Interviewer: The target is a thioesterase domain-containing protein from Clostridia: MKAINGGIDKKLFEELLKINRSTNFHQLIGVHVAELGKGYAVTKMEIEEKHLNPFGIAHGGVLFSLMDITMGMAARTVGKQVVTLEMNINYVSPANLVDKVKAIGKIVHAGNKTTVAVCEAYTEEGRLLAVARETFFNM

The starting binder is a nanobody, numbered sequentially: QVQLQESGGGLVQAGGSLRLSCVASGRTSNFFRSVWFRQAPGKERKFVAAITGSRTYYAESVKGRFTISRDNAKNTVHLQMNSLKPEDTAVYYCHSIKWGSAESYWGKGTQVTVSS

A model of the two together, with the target as the first chain:
Amino acid sequence: MKAINGGIDKKLFEELLKINRSTNFHQLIGVHVAELGKGYAVTKMEIEEKHLNPFGIAHGGVLFSLMDITMGMAARTVGKQVVTLEMNINYVSPANLVDKVKAIGKIVHAGNKTTVAVCEAYTEEGRLLAVARETFFNM
Amino acid sequence: QVQLQESGGGLVQAGGSLRLSCVASGRTSNFFRSVWFRQAPGKERKFVAAITGSRTYYAESVKGRFTISRDNAKNTVHLQMNSLKPEDTAVYYCHSIKWGSAESYWGKGTQVTVSS
Repeated sequence: MKAINGGIDKKLFEELLKINRSTNFHQLIGVHVAELGKGYAVTKMEIEEKHLNPFGIAHGGVLFSLMDITMGMAARTVGKQVVTLEMNINYVSPANLVDKVKAIGKIVHAGNKTTVAVCEAYTEEGRLLAVARETFFNM
Repeated sequence: QVQLQESGGGLVQAGGSLRLSCVASGRTSNFFRSVWFRQAPGKERKFVAAITGSRTYYAESVKGRFTISRDNAKNTVHLQMNSLKPEDTAVYYCHSIKWGSAESYWGKGTQVTVSS
């Protein structure tokens, strides 16, 4: 399904889609952009066997990575080029093999030096998987 | 399940006004963002206006003429369209995103036709 441009510059929108497709780590995780708009991003992925931890549920690093990417894209939608300063995540329920996962991130602060975002991840059925907050350093 | 329904379209002379409404069925009204798009025949769907919280955003082609607003008590988003031009002719779609589930919804669209 084609990603939705929710009102950001068309050149920026296409650049972010290209960055996602051309970044090996994003493709290793299997991240797809669902929607971008000013101050937010929505992404999706499907849990595959390669994502599983030794207990047979999605590795915590997988959701961490999805949510970090999502918040970073949200920062780009408000004109910030960023690197991670700090991120925290709470895992509240497991993601299982073949689960379809969505993450939604939004900017809560866009300052001169730092940007702060929050993110939540859900199964397609609406079950909350994780919550996160990230502080970025603006480059 | 949430469904969106647009209304308020129709035929109007250039310079006239219309007010579109998008009503969400169901009580879950924690929409993070609502957007109006429009699609002219043979063209791609284009962004028109958005409301996120209290902030509003507009495509340049409609700035100053269109106003988006939200009535949370009625689960309704409005698009007030003033000083309409023939190039505003399109099917108008509402699109909404809920924070609490990352679910997105589309209406079926309402036709706006502006005659010269």

All structures and outcomes here are computed predictions, with no binding measured.

The first design carries I97W and S104K in CDR3. The start has no reliable pose, so its contacts are unknown. Is this a predicted improvement?

Designer: No, a step backward. It has no reliable pose either, so contacts cannot explain why. The start remains the reference, our best design so far.

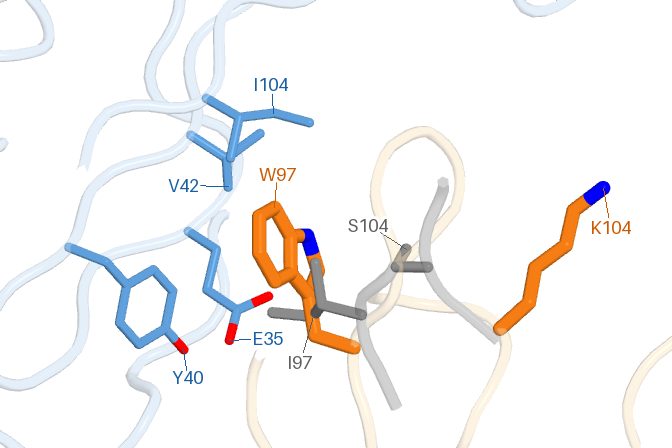
I97W and S104K with target E35, Y40, V42 and I104; old side chains are gray, new ones orange and target residues blue. Throughout, dashed lines are the polar contacts of just the one model drawn; the text goes by what most predictions agree on, which may be fewer bonds.

Interviewer: Might F32I in CDR1, with G100F and A102F in CDR3, be expected to weaken binding?

Designer: Yes, poorer binding is expected. The binder's placement stays uncertain, leaving the cause open.

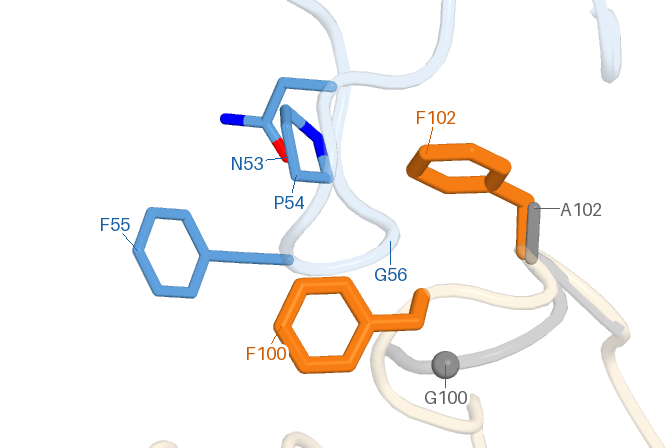
A102F and G100F with target N53, P54 and F55, the old binder laid onto the new pose.

Interviewer: Do R33L in CDR1 and H95G and G100M in CDR3 favor or disfavor binding?

Designer: Together they are predicted to disfavor it, again without a dependable interface to interpret.

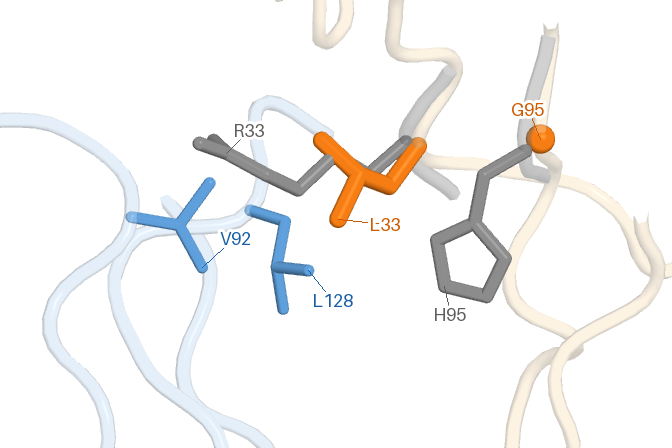
R33L and H95G with target V92 and L128, the old binder laid onto the new pose.

Interviewer: Would T52S and R55E in CDR2, plus I97L in CDR3, hurt?

Designer: No, they are predicted to help, and this becomes the reference. A defined pose appears, with binder L97 against target strand residues Y40, V42 and I104. Leucine may fit that hydrophobic patch better than isoleucine, which branches nearer the backbone. Binder S52 and E55 make no lasting contact, though no replacement can be credited alone.

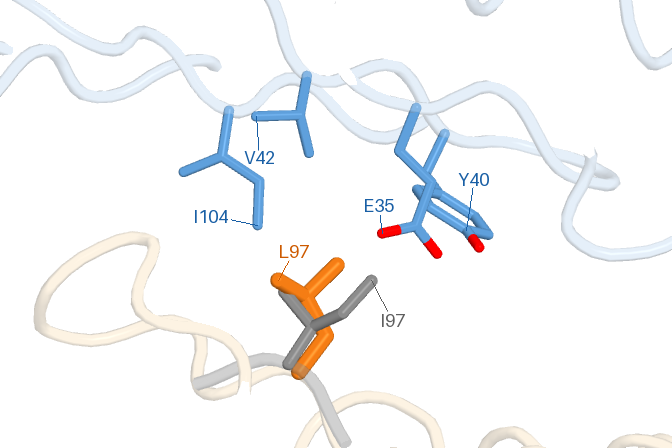
I97L with target E35, Y40, V42 and I104.

Interviewer: In CDR3, W99 rests on target I104, G105, K106, V118 and E120, and hydrogen-bonds to E120. What happens with W99F?

Designer: Predicted binding deteriorates, and the pose becomes uncertain. Phenylalanine is smaller and lacks tryptophan's hydrogen-bond donor, which may matter in this particular reference.

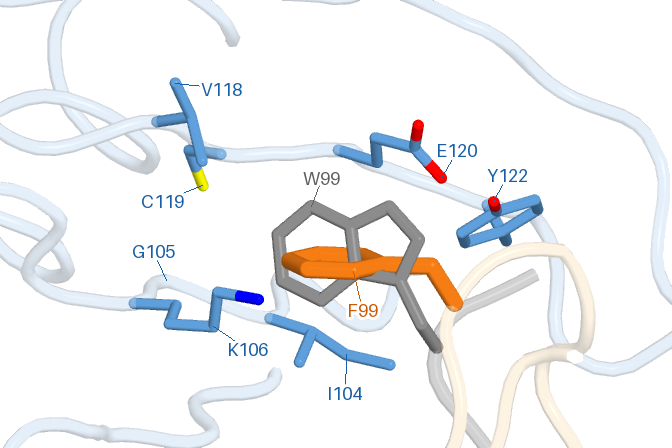
W99F with target I104, K106, V118 and E120.

Interviewer: Binder H95 hydrogen-bonds to target E35, while S101 grazes target K102 and Y122. Are the CDR3 replacements H95R and S101T likely to be harmful?

Designer: Yes, harm is predicted, and no clear pose remains. Arginine's charge suits glutamate, but it may be too long for histidine's place. The threonine could also contribute.

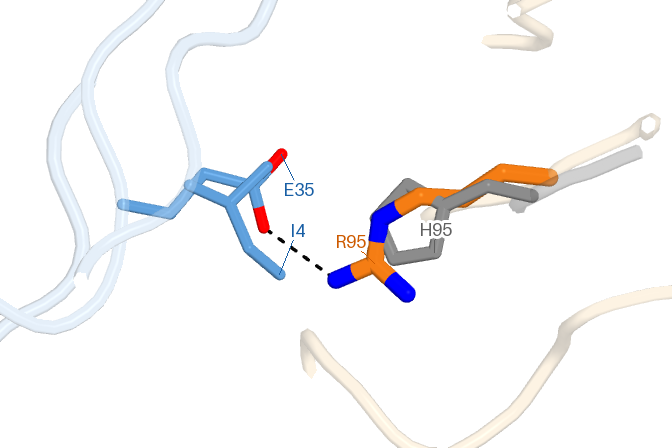
H95R with target I4 and E35.

Interviewer: Binder L97 sits on the hydrophobic patch, and G100 makes a backbone hydrogen bond to target Y122. Do L97R and G100L improve on the reference?

Designer: No, they are a large predicted step backward, with no trustworthy pose. Plausibly, arginine puts charge on a greasy surface, or leucine restricts a loop that needs glycine's flexibility.

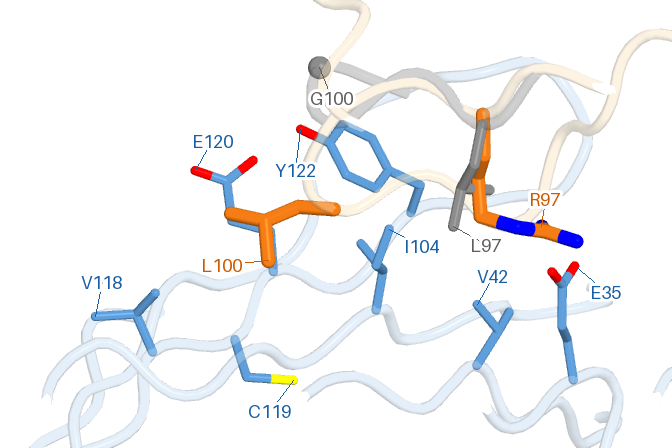
L97R and G100L with target V42, I104 and Y122, the variant laid onto the reference pose.

Interviewer: Binder L97 still covers that patch, and S101 still grazes target K102 and Y122. Might L97Y with S101Y bind more poorly?

Designer: Yes, much poorer binding is expected. The placement is unresolved, so crowding by the larger rings is only a guess.

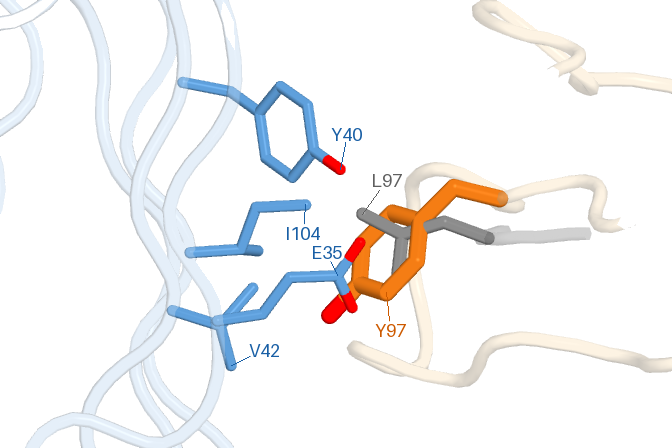
L97Y with target E35, Y40, V42 and I104.

Interviewer: In CDR1, R33 lies against target Y40 and hydrogen-bonds to it and to the G6 backbone. In CDR2, Y57 leans on target K38. Comment on whether R33P with Y57S favors binding.

Designer: The pair strongly favors predicted binding and gives a new reference. Binder P33 keeps the Y40 packing, S57 brushes target G7, and W99 adds contact with target C119. Proline may stiffen the loop, or the smaller side chains may ease the fit, outweighing the lost hydrogen bonds.

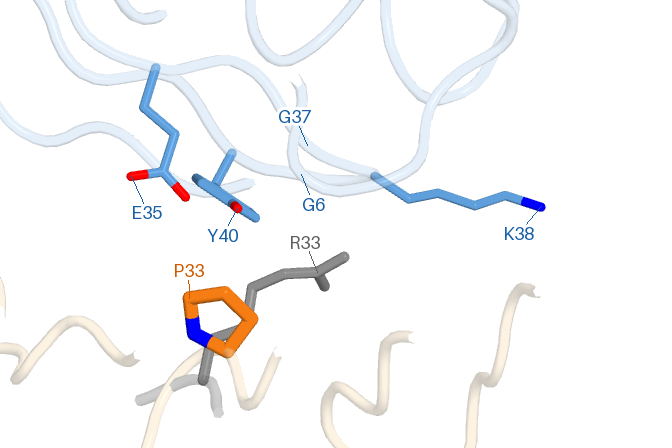
R33P with target G6, E35, K38 and Y40.

Interviewer: Binder W99 now contacts target I104, K106, V118, C119 and E120. Would W99F hurt in this setting?

Designer: No, here it is predicted to help, and it is kept. F99 retains those contacts except C119. Binder G100 gains a backbone hydrogen bond to target E120, while L97 loses target I104. Tryptophan's hydrogen bond to E120 is already absent in this setting, so the smaller ring may cost little and let the loop settle. The same replacement can go either way depending on the rest of the binder.

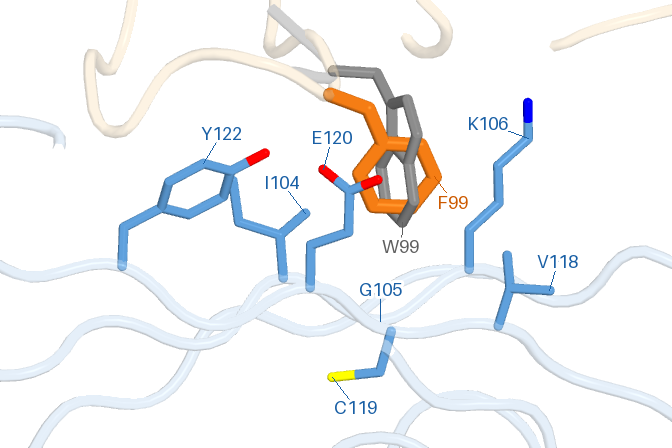
W99F with target I104, K106, V118, C119 and E120.

Interviewer: Binder V35 in CDR1 skims target G6 and Y40. In CDR3, H95 bonds to target E35, and E103 skims target K102. What happens with V35Y, H95D and E103D?

Designer: Predicted binding deteriorates sharply, leaving no credible pose. Aspartate at 95 may repel target E35, and tyrosine may be too bulky for valine's place.

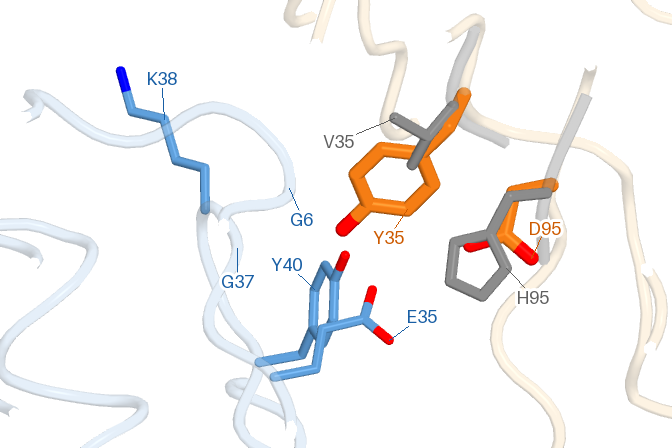
V35Y and H95D with target G6, E35 and Y40, the variant laid onto the reference pose.

Interviewer: Binder T56 in CDR2 has no stable contact, and S104 in CDR3 only just reaches target E35 and K102. Are T56I and S104D likely to be harmful?

Designer: No, a benefit is predicted, and both enter the reference. Binder D104 forms a salt bridge with target K102, while I56 makes no steady contact. Binder E55, S57 and L97 gain packing on target K38, G7 and V42, respectively. Pairing opposite charges is a plausible explanation, though I56 may help indirectly.

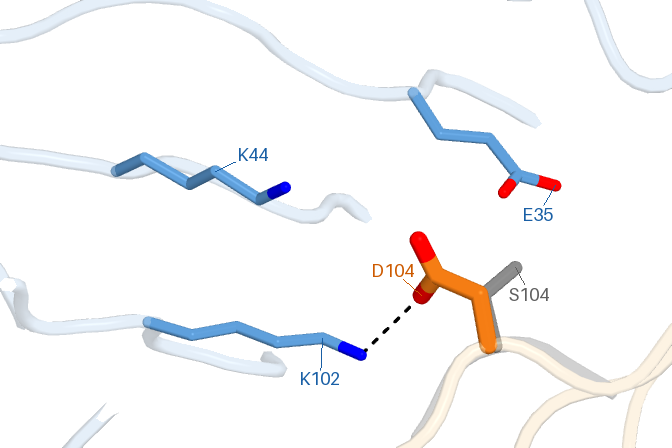
S104D with target E35, K44 and K102.

Interviewer: Binder H95 holds target E35, and F99 covers target I104, K106, V118 and E120. Is H95P with F99L an improvement?

Designer: No, a large step backward is predicted. Binder P95 has no steady partner, and L99 meets target Y122 instead. The pose shifts: binder F31 picks up target I104 and K106, while F32 loses target Y40 and K106. Removing both a hydrogen-bonding side chain and an aromatic ring probably unseats CDR3.

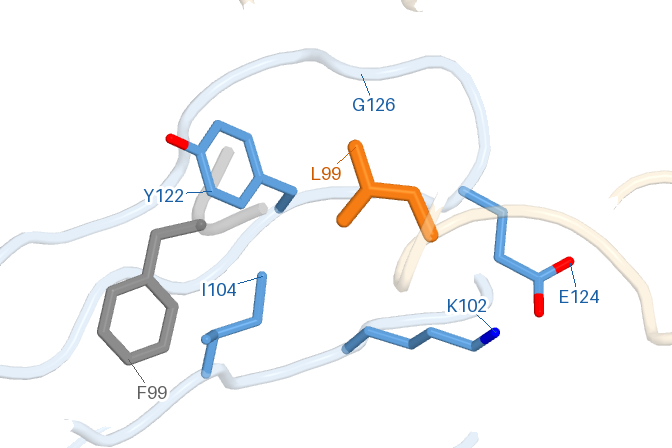
F99L with target K102, I104 and Y122, the old binder laid onto the new pose.

Interviewer: Binder F32 nestles against target Y40, I104 and K106, sharing the latter two with F99. Might F32Y with F99I bind more poorly?

Designer: Yes, far poorer binding is expected. Binder Y32 only grazes target K106 and Y122, I99 has no lasting contact, and packing on target G6 and G7 is lost. Isoleucine may be a poor substitute for a flat ring, and tyrosine's hydroxyl may not fit at 32.

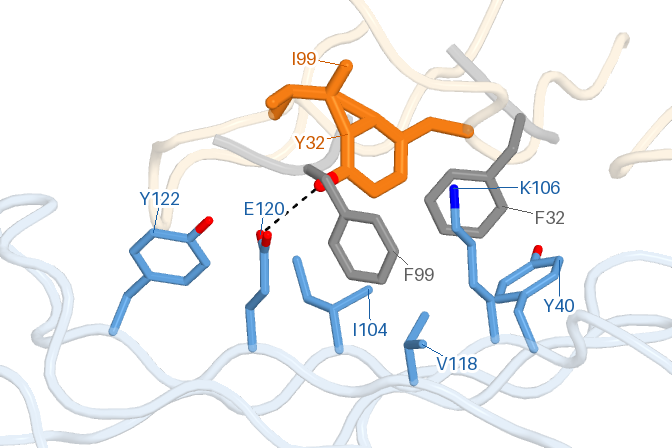
F99I and F32Y with target Y40, I104, K106 and V118.

Interviewer: Alongside those same phenylalanines, binder K98 in CDR3 lightly touches target I104. Do F32W, K98A and F99N favor or disfavor binding?

Designer: They strongly disfavor predicted binding. In a shifted pose, binder W32 takes over much of F99's site and hydrogen-bonds to target E120. Binder N99 merely brushes target Y122 and G126, A98 has no steady contact, and V35 and S57 release target G6 and G7. Small, polar asparagine probably cannot replace the ring's packing, and the new contacts apparently do not compensate.

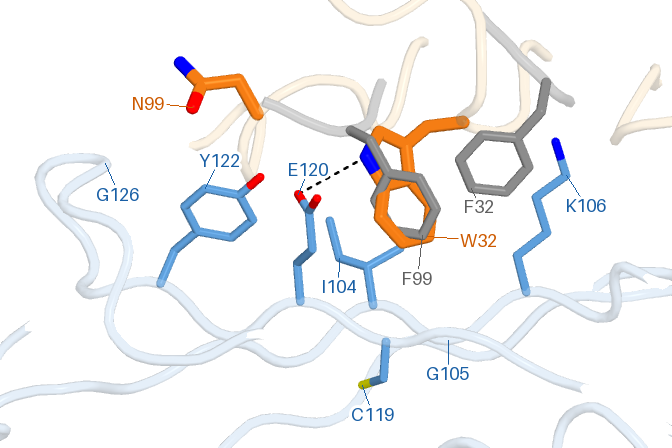
F32W and F99N with target I104, K106, E120 and Y122.

Interviewer: Binder S57 hydrogen-bonds to the target's G7 backbone, L97 rests on target Y40 and V42, and S101 skims target I104 and Y122. Would S57Y, L97Y and S101Y hurt?

Designer: Yes, they are predicted to hurt greatly. Binder Y57 trades target G7 for K38. Y97 hydrogen-bonds to target E35 and contacts V42 and I104 but leaves Y40, while Y101 stays peripheral. Binder F32, V35 and E55 lose packing on target I104, G6 and K38, respectively, suggesting that the added bulk displaces neighbors.

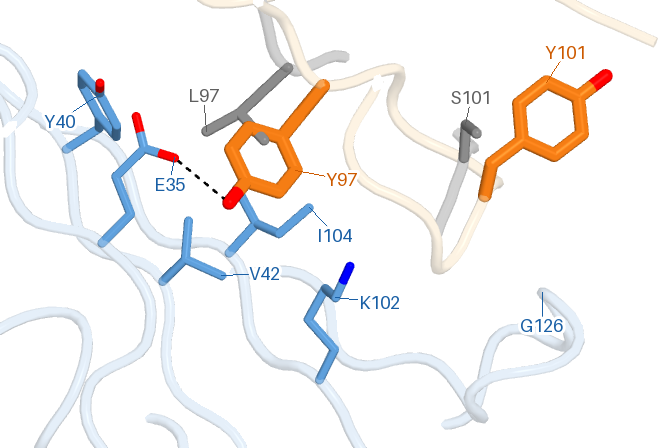
L97Y and S101Y with target E35, Y40, V42 and I104.

Interviewer: Which design is best overall?

Designer: The one carrying R33P, T52S, R55E, T56I, Y57S, I97L, W99F and S104D, which has a confidently modelled interface and is predicted to bind far better than the start: QVQLQESGGGLVQAGGSLRLSCVASGRTSNFFPSVWFRQAPGKERKFVAAISGSEISYAESVKGRFTISRDNAKNTVHLQMNSLKPEDTAVYYCHSLKFGSAEDYWGKGTQVTVSS

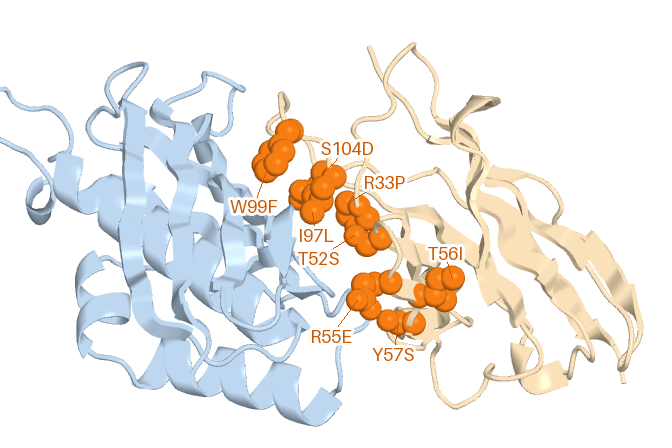
The whole final complex, target pale blue and binder pale orange, with side chains that differ from the start as orange spheres.

Interviewer: What does this target want from a binder?

Designer: The predictions favor closely fitting hydrophobic side chains over the target's strands: binder P33 and L97 around target Y40 and V42, and phenylalanines at 32 and 99 around target I104 and K106. Tryptophan at 99 is preferred only in an earlier setting.

Around that core, they favor binder H95 for target E35, an acidic residue at 104 for target K102, and a small serine at 57 for the target's G7 backbone. Binder G100 and A102 add backbone hydrogen bonds. The framework contributes too, with F37 on target I4, F47 on target G6 and G7, and E44 paired with target K2.

They disfavor designs that lose the aromatic ring at 99, replace H95, F32 or G100, or put a large ring or a positive charge at 97. Those warnings come from combined replacements, so each position's share remains uncertain.